# A helical minibinder against a bacterial GAF domain-containing protein

The surface that this minibinder covered on its target, a bacterial GAF domain-containing protein, was built largely from loops, flanked by strand and helix. Prolines and aromatic side chains offered nonpolar footholds, glycines left the backbone accessible, and polar and charged residues lay among them.

Target sequence: MSSKAAKKKPRAPRVSKKLAKQPEKSVKGKAYATLVAELRSLLKGEYDFIANTANFSALVYNSLPDVNWAGFYFLKDEELVLGPFQGKPACVRIPFGSGVCGFAAKQCETVIVPNVHEFPGHIACDVASNSEIVIPLFDGERVLGVFDVDSPTLKRFDDQDAEGLNELVTVLVAHEEGLDQ

Starting binder sequence: RSIEFYEREVKEFVAAYNARLAEFAAANPDLSPEQANLEVQGEEMPSMYYFIRVITKLRKLRAARGDDDDQ

Structure prediction before any mutation:
Amino acid sequence: MSSKAAKKKPRAPRVSKKLAKQPEKSVKGKAYATLVAELRSLLKGEYDFIANTANFSALVYNSLPDVNWAGFYFLKDEELVLGPFQGKPACVRIPFGSGVCGFAAKQCETVIVPNVHEFPGHIACDVASNSEIVIPLFDGERVLGVFDVDSPTLKRFDDQDAEGLNELVTVLVAHEEGLDQ
Amino acid sequence: RSIEFYEREVKEFVAAYNARLAEFAAANPDLSPEQANLEVQGEEMPSMYYFIRVITKLRKLRAARGDDDDQ
């Protein structure tokens, strides 16, 4: 089933007069630019989706500081089913539209959770996780699933992470669709 | 809306959600805590969508005020 997601590319954060400079964003921006280059190298010549999503998860997990889980959930028959990941065992199935992952998939929007303990009914699949970011995988016509990253650090993820992870996901999806050839 | 408004919204939503989760878990003792939470999240989908927008706005307001300690 195709999702009619609008083209919701994360726009650059609006810079107010009070926030005229962004030196910290430059540091994360550089780190994500390096990861994009590494991802492109890993994808080159490889077209197996499981292999590529497994390497994607490993790259993010091993390269971003303070990450204790990184992995995919793929949309199958109205639920998100666990795909390749790094970290401790996780929930296998999430109903489509449920929770942070379900919301991100259904709305085709990135979601940042600064503190999972402020999230209602928090019963973590991994008690060490304190913050989370979820990125939808969108191929231009439908949502394929989500990429989910957890951290033991509160407020680990910000808009720069959203921009960087969305770029990485865009590269992966474009490669899978053959658009980067 | 103010940071204090959204902080109150968070507290009220969490309290209501946890009450519903406790009720649901008691009625479904064979489910693990994680499974019960996922079921309640799915059941309360419109409310969860509002809550996610609330925490998103709160995060952005805190960042704009300079309360964010990420650097």

All structures and all effects of mutation described here were predicted by computation, and none was measured.

In the starting model, binder F13, V14 and Y17 on helix 1 gathered around target P120. From helix 2, binder M48, F51, I52 and I55 surrounded target F119, while binder R59 formed a salt bridge with target D159. Each variant was made from, and compared with, the best design up to that point, called the parent sequence. All mutations were in the binder.

## V14→F + Y17→N

The binder with V14→F + Y17→N was expected to bind far less avidly than the parent sequence. Both original residues had rested against target P120, with the tyrosine also reaching G121. The variant could not be placed reliably, so its contacts were unknown. Crowding at position 14 and lost packing at 17 were both plausible causes, and the pair was dropped.

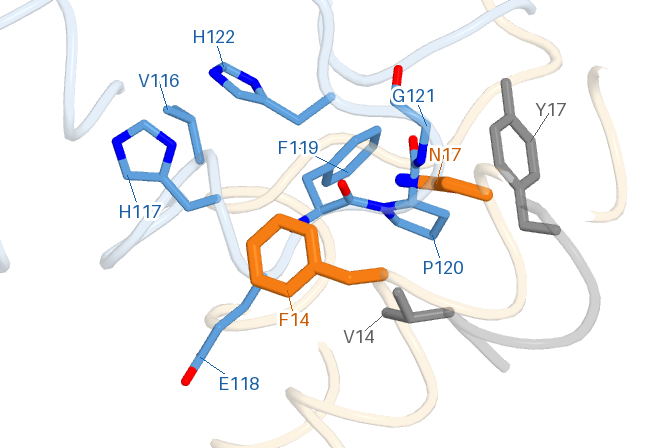
V14→F + Y17→N is laid onto the earlier pose beside target V116 to H122, with old side chains gray, new ones orange and target residues blue. Each close-up shows one of several predicted models, with close polar atoms joined by dashes; the text follows the consensus of the predictions, so the two can differ.

## Y17→Q + I55→V

Placed in the parent sequence, Y17→Q + I55→V shifted predicted binding unfavorably. The tyrosine had covered target P120 and G121, and the isoleucine had met target F119. Smaller side chains may have weakened both patches, but no dependable arrangement of the complex emerged, and neither mutation could be blamed alone. The starting design remained the parent.

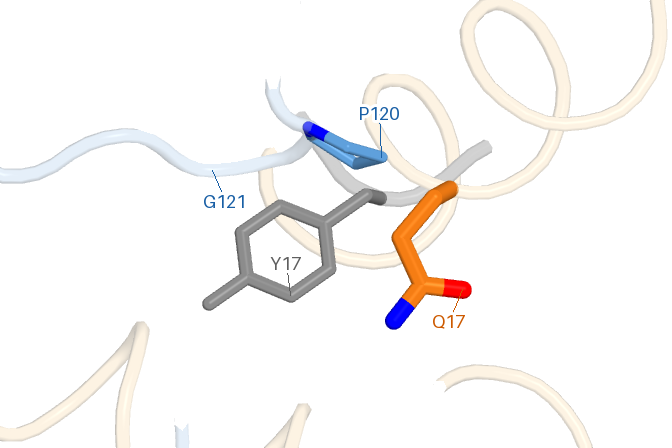
Y17→Q is shown beside target P120 and G121.

## E34→Q + G42→D

With E34→Q + G42→D, both on helix 2, predicted affinity went up. Binder E34 had leaned on target I123, whereas Q34 met target P95 and made a backbone hydrogen bond to S98. Position 42, formerly without a stable partner, gained a salt bridge to target K106.

Nearby contacts changed too. Binder L38 settled against target G97 and S98, and binder Q41 bonded to the G97 backbone, while binder N37 left target G121 and binder I52 left target V111. The charge pairing or the new loop contacts could have supplied the gain. Both mutations were carried forward.

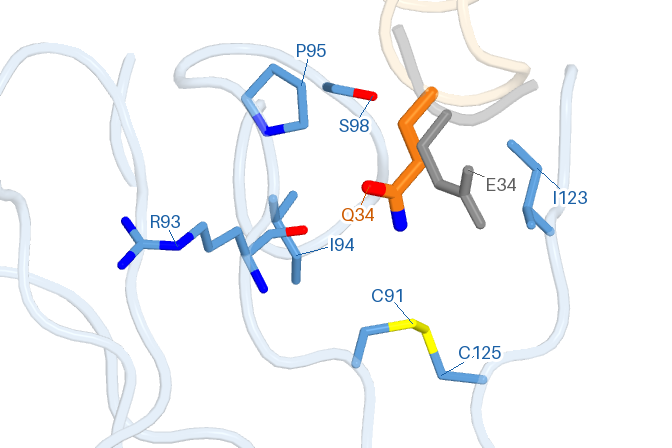
E34→Q is shown near target P95, S98 and I123, with the old binder laid onto the new pose.

## Q34→Y

Assessed for target binding, the Q34→Y variant was predicted to bind less strongly than the parent sequence. The tyrosine exchanged the contacts with target P95 and S98 for packing on I123 and a hydrogen bond to the R93 backbone. Binder N37 and Q41 gained bonds to target G121, but binder N18 lost its own, and binder V14 and L38 lost some packing. The bulky ring apparently encouraged a less favorable seating, so Q34 stayed.

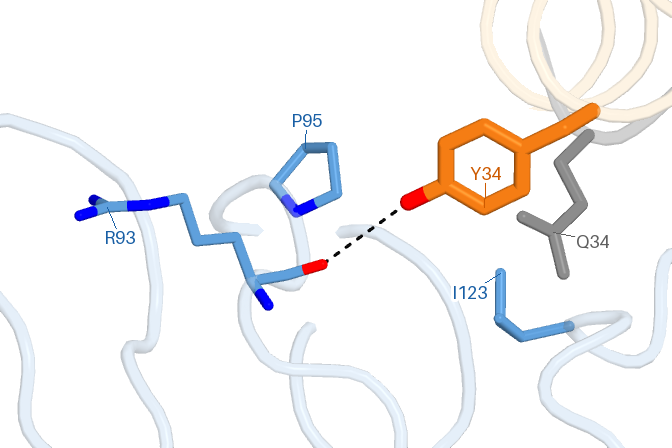
Q34→Y is shown with target R93, P95 and I123, the old binder superimposed on the new pose.

## Y49→R

Predicted binding improved with Y49→R. In the parent sequence, this helix 2 tyrosine touched only target F103; arginine preserved that contact and also reached Q107. Its long aliphatic stem and polar tip probably suited a site where an aromatic ring adjoined an amide. R49 joined the parent sequence.

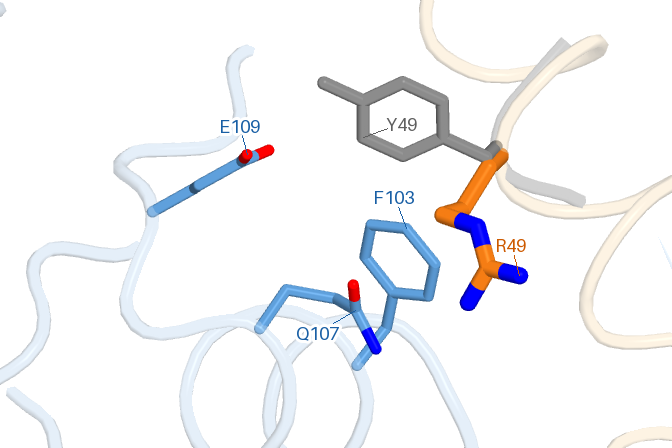
Y49→R is shown with target F103, Q107 and E109.

## L38→V

The binder with L38→V was expected to bind about as avidly as the parent sequence. Leucine on helix 2 had spanned target P95, G97 and S98, and the shorter valine reached only P95 and S98. Contact with G97 therefore seemed dispensable from this position. The mutation was not adopted.

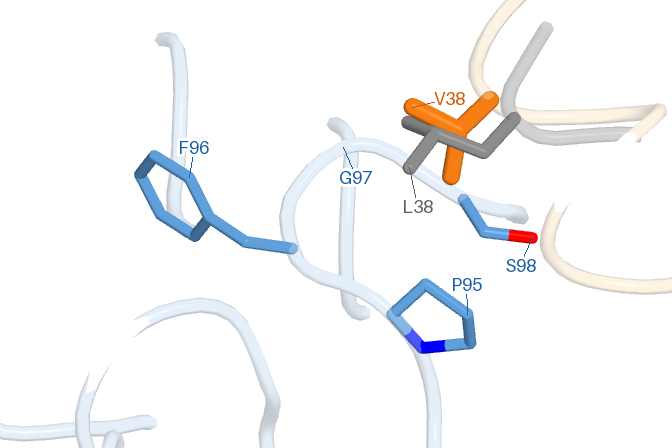
L38→V is shown against the target loop from P95 to S98.

## Y17→M

Introduced into the parent sequence, Y17→M left predicted binding about where it was. Methionine held on to target P120 but not G121. Among other adjustments, binder N37 moved its hydrogen bond from target S98 to the G121 backbone, and binder I52 parted from target F119. A flexible nonpolar chain seemed an adequate substitute for the ring against proline, though the parent kept Y17.

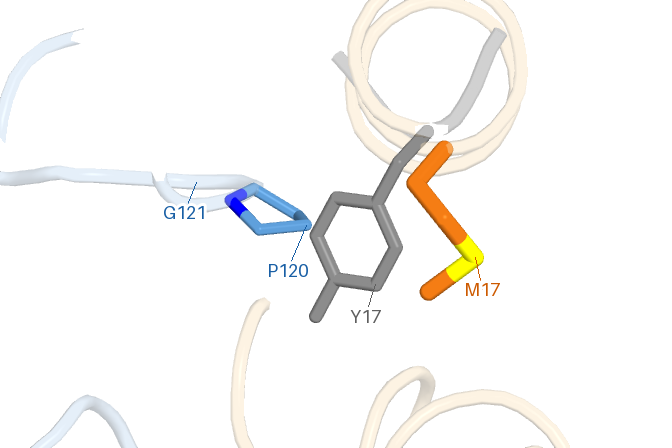
Y17→M is shown next to target P120 and G121.

## Q71→A

For Q71→A, predicted affinity was essentially flat. Neither residue at the binder's C-terminal tip made a lasting contact with the target, which probably explained the indifference. Binder I55 gained contact with target P114 without evident benefit, and Q71 was retained.

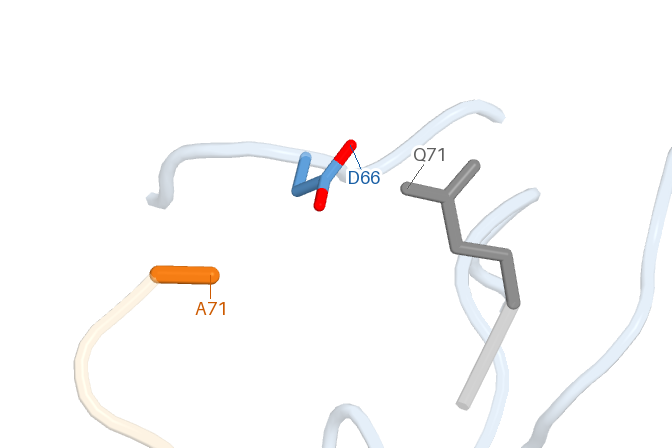
Q71→A is shown with target D66, the old binder laid onto the new pose.

## N37→H

When its binding was modelled, the N37→H variant bound far less strongly than the parent sequence. Asparagine on helix 2 had hydrogen-bonded to target S98. Histidine instead bonded to the backbone of target P120 and G121 and lay against G121, while binder L38 lost touch with target S98. The larger ring may have pushed this part of the helix off the S98 loop, at a cost the new bonds did not repay. N37 was kept.

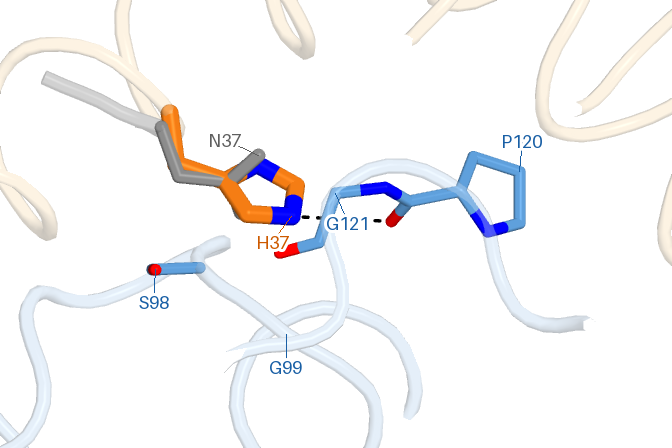
N37→H is shown with target S98, G99, P120 and G121.

## I55→M

Computed binding improved with I55→M. Isoleucine, late in helix 2, had only grazed target I112 and P114, whereas methionine nestled against V113, P114 and F119. The longer, unbranched chain probably reached into a nonpolar recess that isoleucine filled poorly. M55 was carried forward.

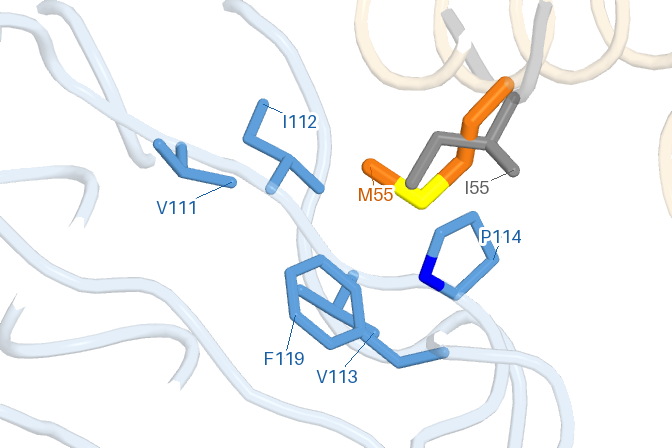
I55→M is shown among target V111, I112, V113, P114 and F119.

## Y17→I

The binder with Y17→I was expected to bind far less avidly than the parent sequence. Isoleucine kept target P120 but lost G121, and the hydrogen bonds from binder N37 to target S98 and binder Q41 to target G97 disappeared. Methionine had also given up the G121 packing and the S98 bond without penalty, so those losses alone were an insufficient explanation. Isoleucine's branching near the backbone may have fitted less well, and this time no replacement bond appeared. Y17 stayed.

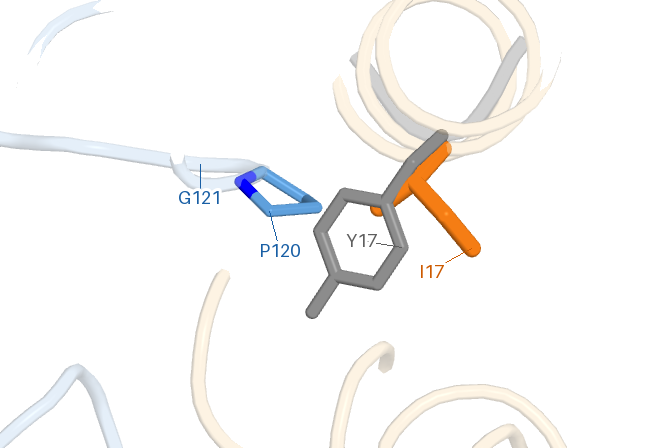
Y17→I is shown alongside target P120 and G121.

## N18→Q + Q34→D

Placed in the parent sequence, N18→Q + Q34→D shifted predicted binding sharply for the worse. Binder N18 had bonded to the backbone of target G121, and binder Q34 had engaged target P95 and S98. Lengthening one side chain while shortening and charging the other might have disturbed either loop, but the modelled placement was too uncertain to tell. Neither mutation was kept.

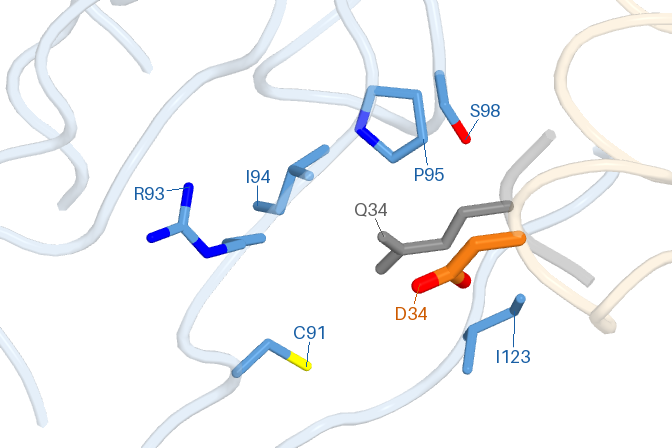
Q34→D is shown near target R93, P95, S98 and I123.

## F51→Q

With F51→Q, predicted affinity fell steeply. The helix 2 phenylalanine had lain against target F119 and P120, whereas glutamine found no steady partner. Binder M55, one turn away, also lost target V113 and P114. The ring thus appeared both to bury nonpolar surface and to support neighboring packing, tasks ill suited to a polar amide. F51 was retained.

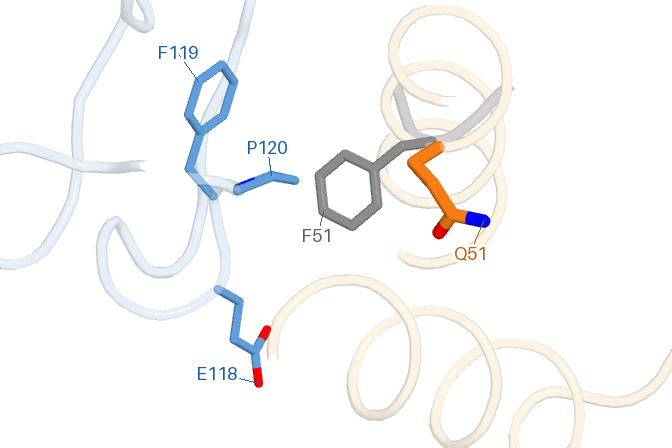
F51→Q is shown with target E118, F119 and P120.

## V10→Y

Evaluated against the target, the V10→Y variant was predicted to bind less strongly than the parent sequence. Valine on helix 1 had touched target E118; tyrosine did so too and added a hydrogen bond to its backbone, while binder Q41 gained contact with target S98. These contacts did not explain the decline, and the variant was set aside.

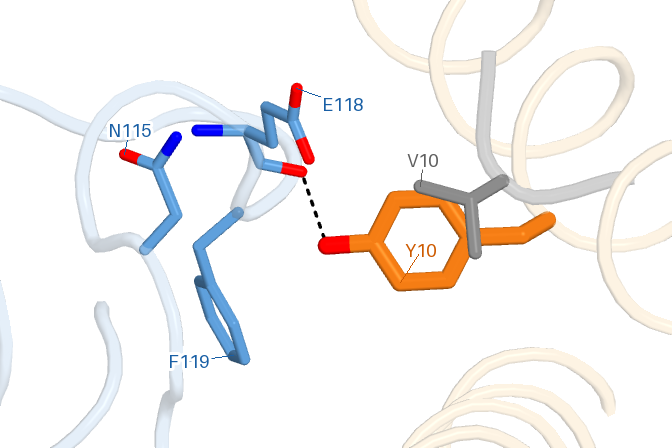
V10→Y is shown near target N115, E118 and F119.

## P33→M

Predicted binding held roughly steady with P33→M. Proline, early in helix 2, had merely brushed target I123, and methionine made fuller contact with it. Extra nonpolar packing at this spot seemed to be worth little, and P33 remained.

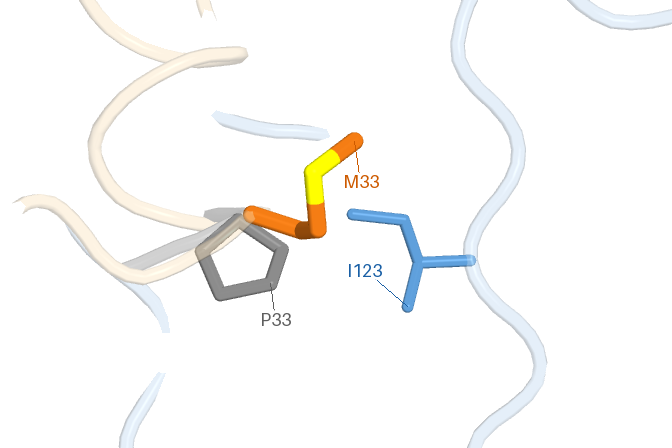
P33→M is shown beside target I123.

## L38→A

The binder with L38→A was expected to bind more avidly than the parent sequence. Alanine kept target P95 and S98 and relinquished G97. Binder Q41 now lay against target S98 and binder M45 against target Q107, although binder V10 lost target E118. Valine had touched the same residues as alanine without benefit, so perhaps only the smaller methyl group let the helix settle closer. A38 entered the parent sequence.

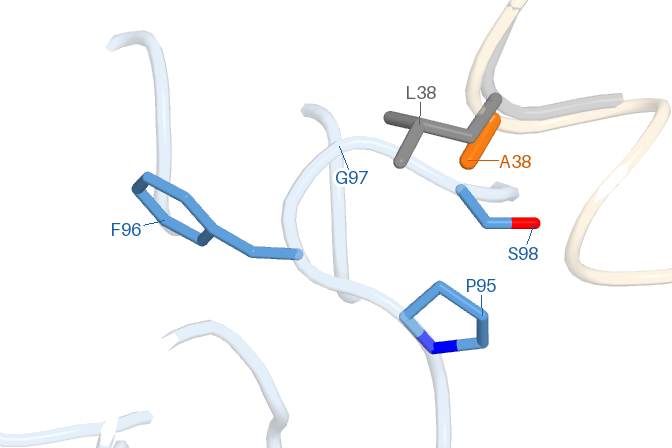
L38→A is shown with target P95, F96, G97 and S98.

## A38→N + M45→L

Introduced together, A38→N + M45→L shifted predicted binding unfavorably. Asparagine kept target P95 but lost S98, and leucine made no steady contact where methionine had spanned target F103 and Q107. Either polar bulk at position 38 or shorter reach at 45 could have been responsible. The parent sequence was left unchanged.

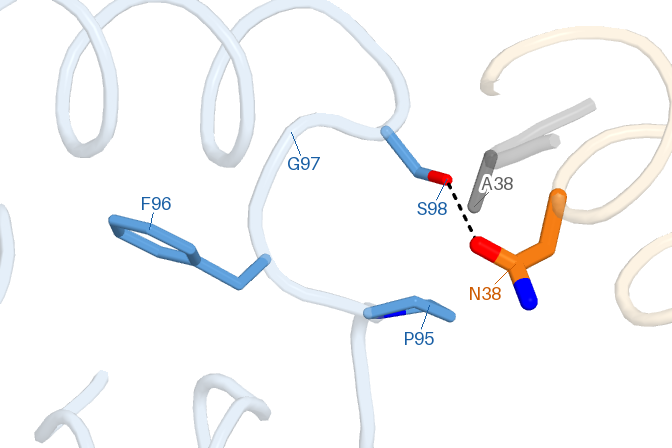
A38→N is shown beside the target loop from P95 to S98.

## What the target wanted from a binder

The best design combined E34→Q + L38→A + G42→D + Y49→R + I55→M. It had a confidently modelled interface and was predicted to bind far better than the starting design.

Final binder sequence: RSIEFYEREVKEFVAAYNARLAEFAAANPDLSPQQANAEVQDEEMPSMRYFIRVMTKLRKLRAARGDDDDQ

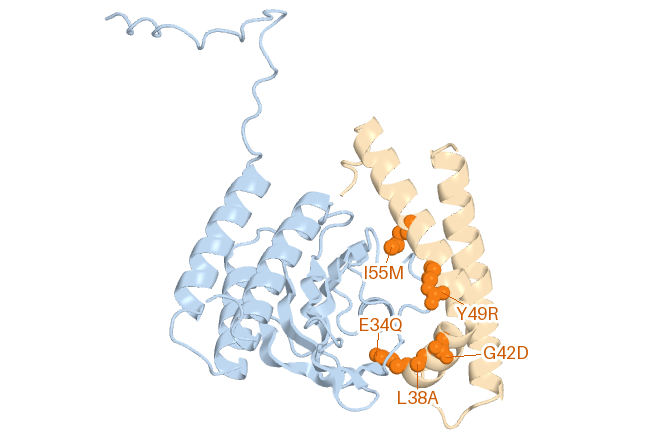
The whole final complex is shown with the target pale blue, the binder pale orange and side chains that differ from the start as orange spheres.

The predictions favored a nonpolar enclosure around target F119 and P120, supplied by binder F13, V14, Y17, M48, F51, I52 and M55. Within it, they preferred an aromatic ring at 51, the reach of methionine at 55, and tyrosine or methionine at 17.

Along the target loop from P95 to G99, they favored a small residue at binder position 38 among the hydrogen-bonding Q34, N37 and Q41. Long, flexible binder side chains at 45 and 49 covered target F103 and Q107. Binder D42 paired with target K106, binder R59 and K60 with target D159, and binder N18 with the target G121 backbone, although none of these was varied alone.

The predictions disfavored isoleucine at binder position 17, glutamine at 51, and the rings tried at 10, 34 and 37. Each of those rings made a new hydrogen bond and still lowered predicted binding, suggesting that the fit of the helices across both target loops mattered more than any added bond.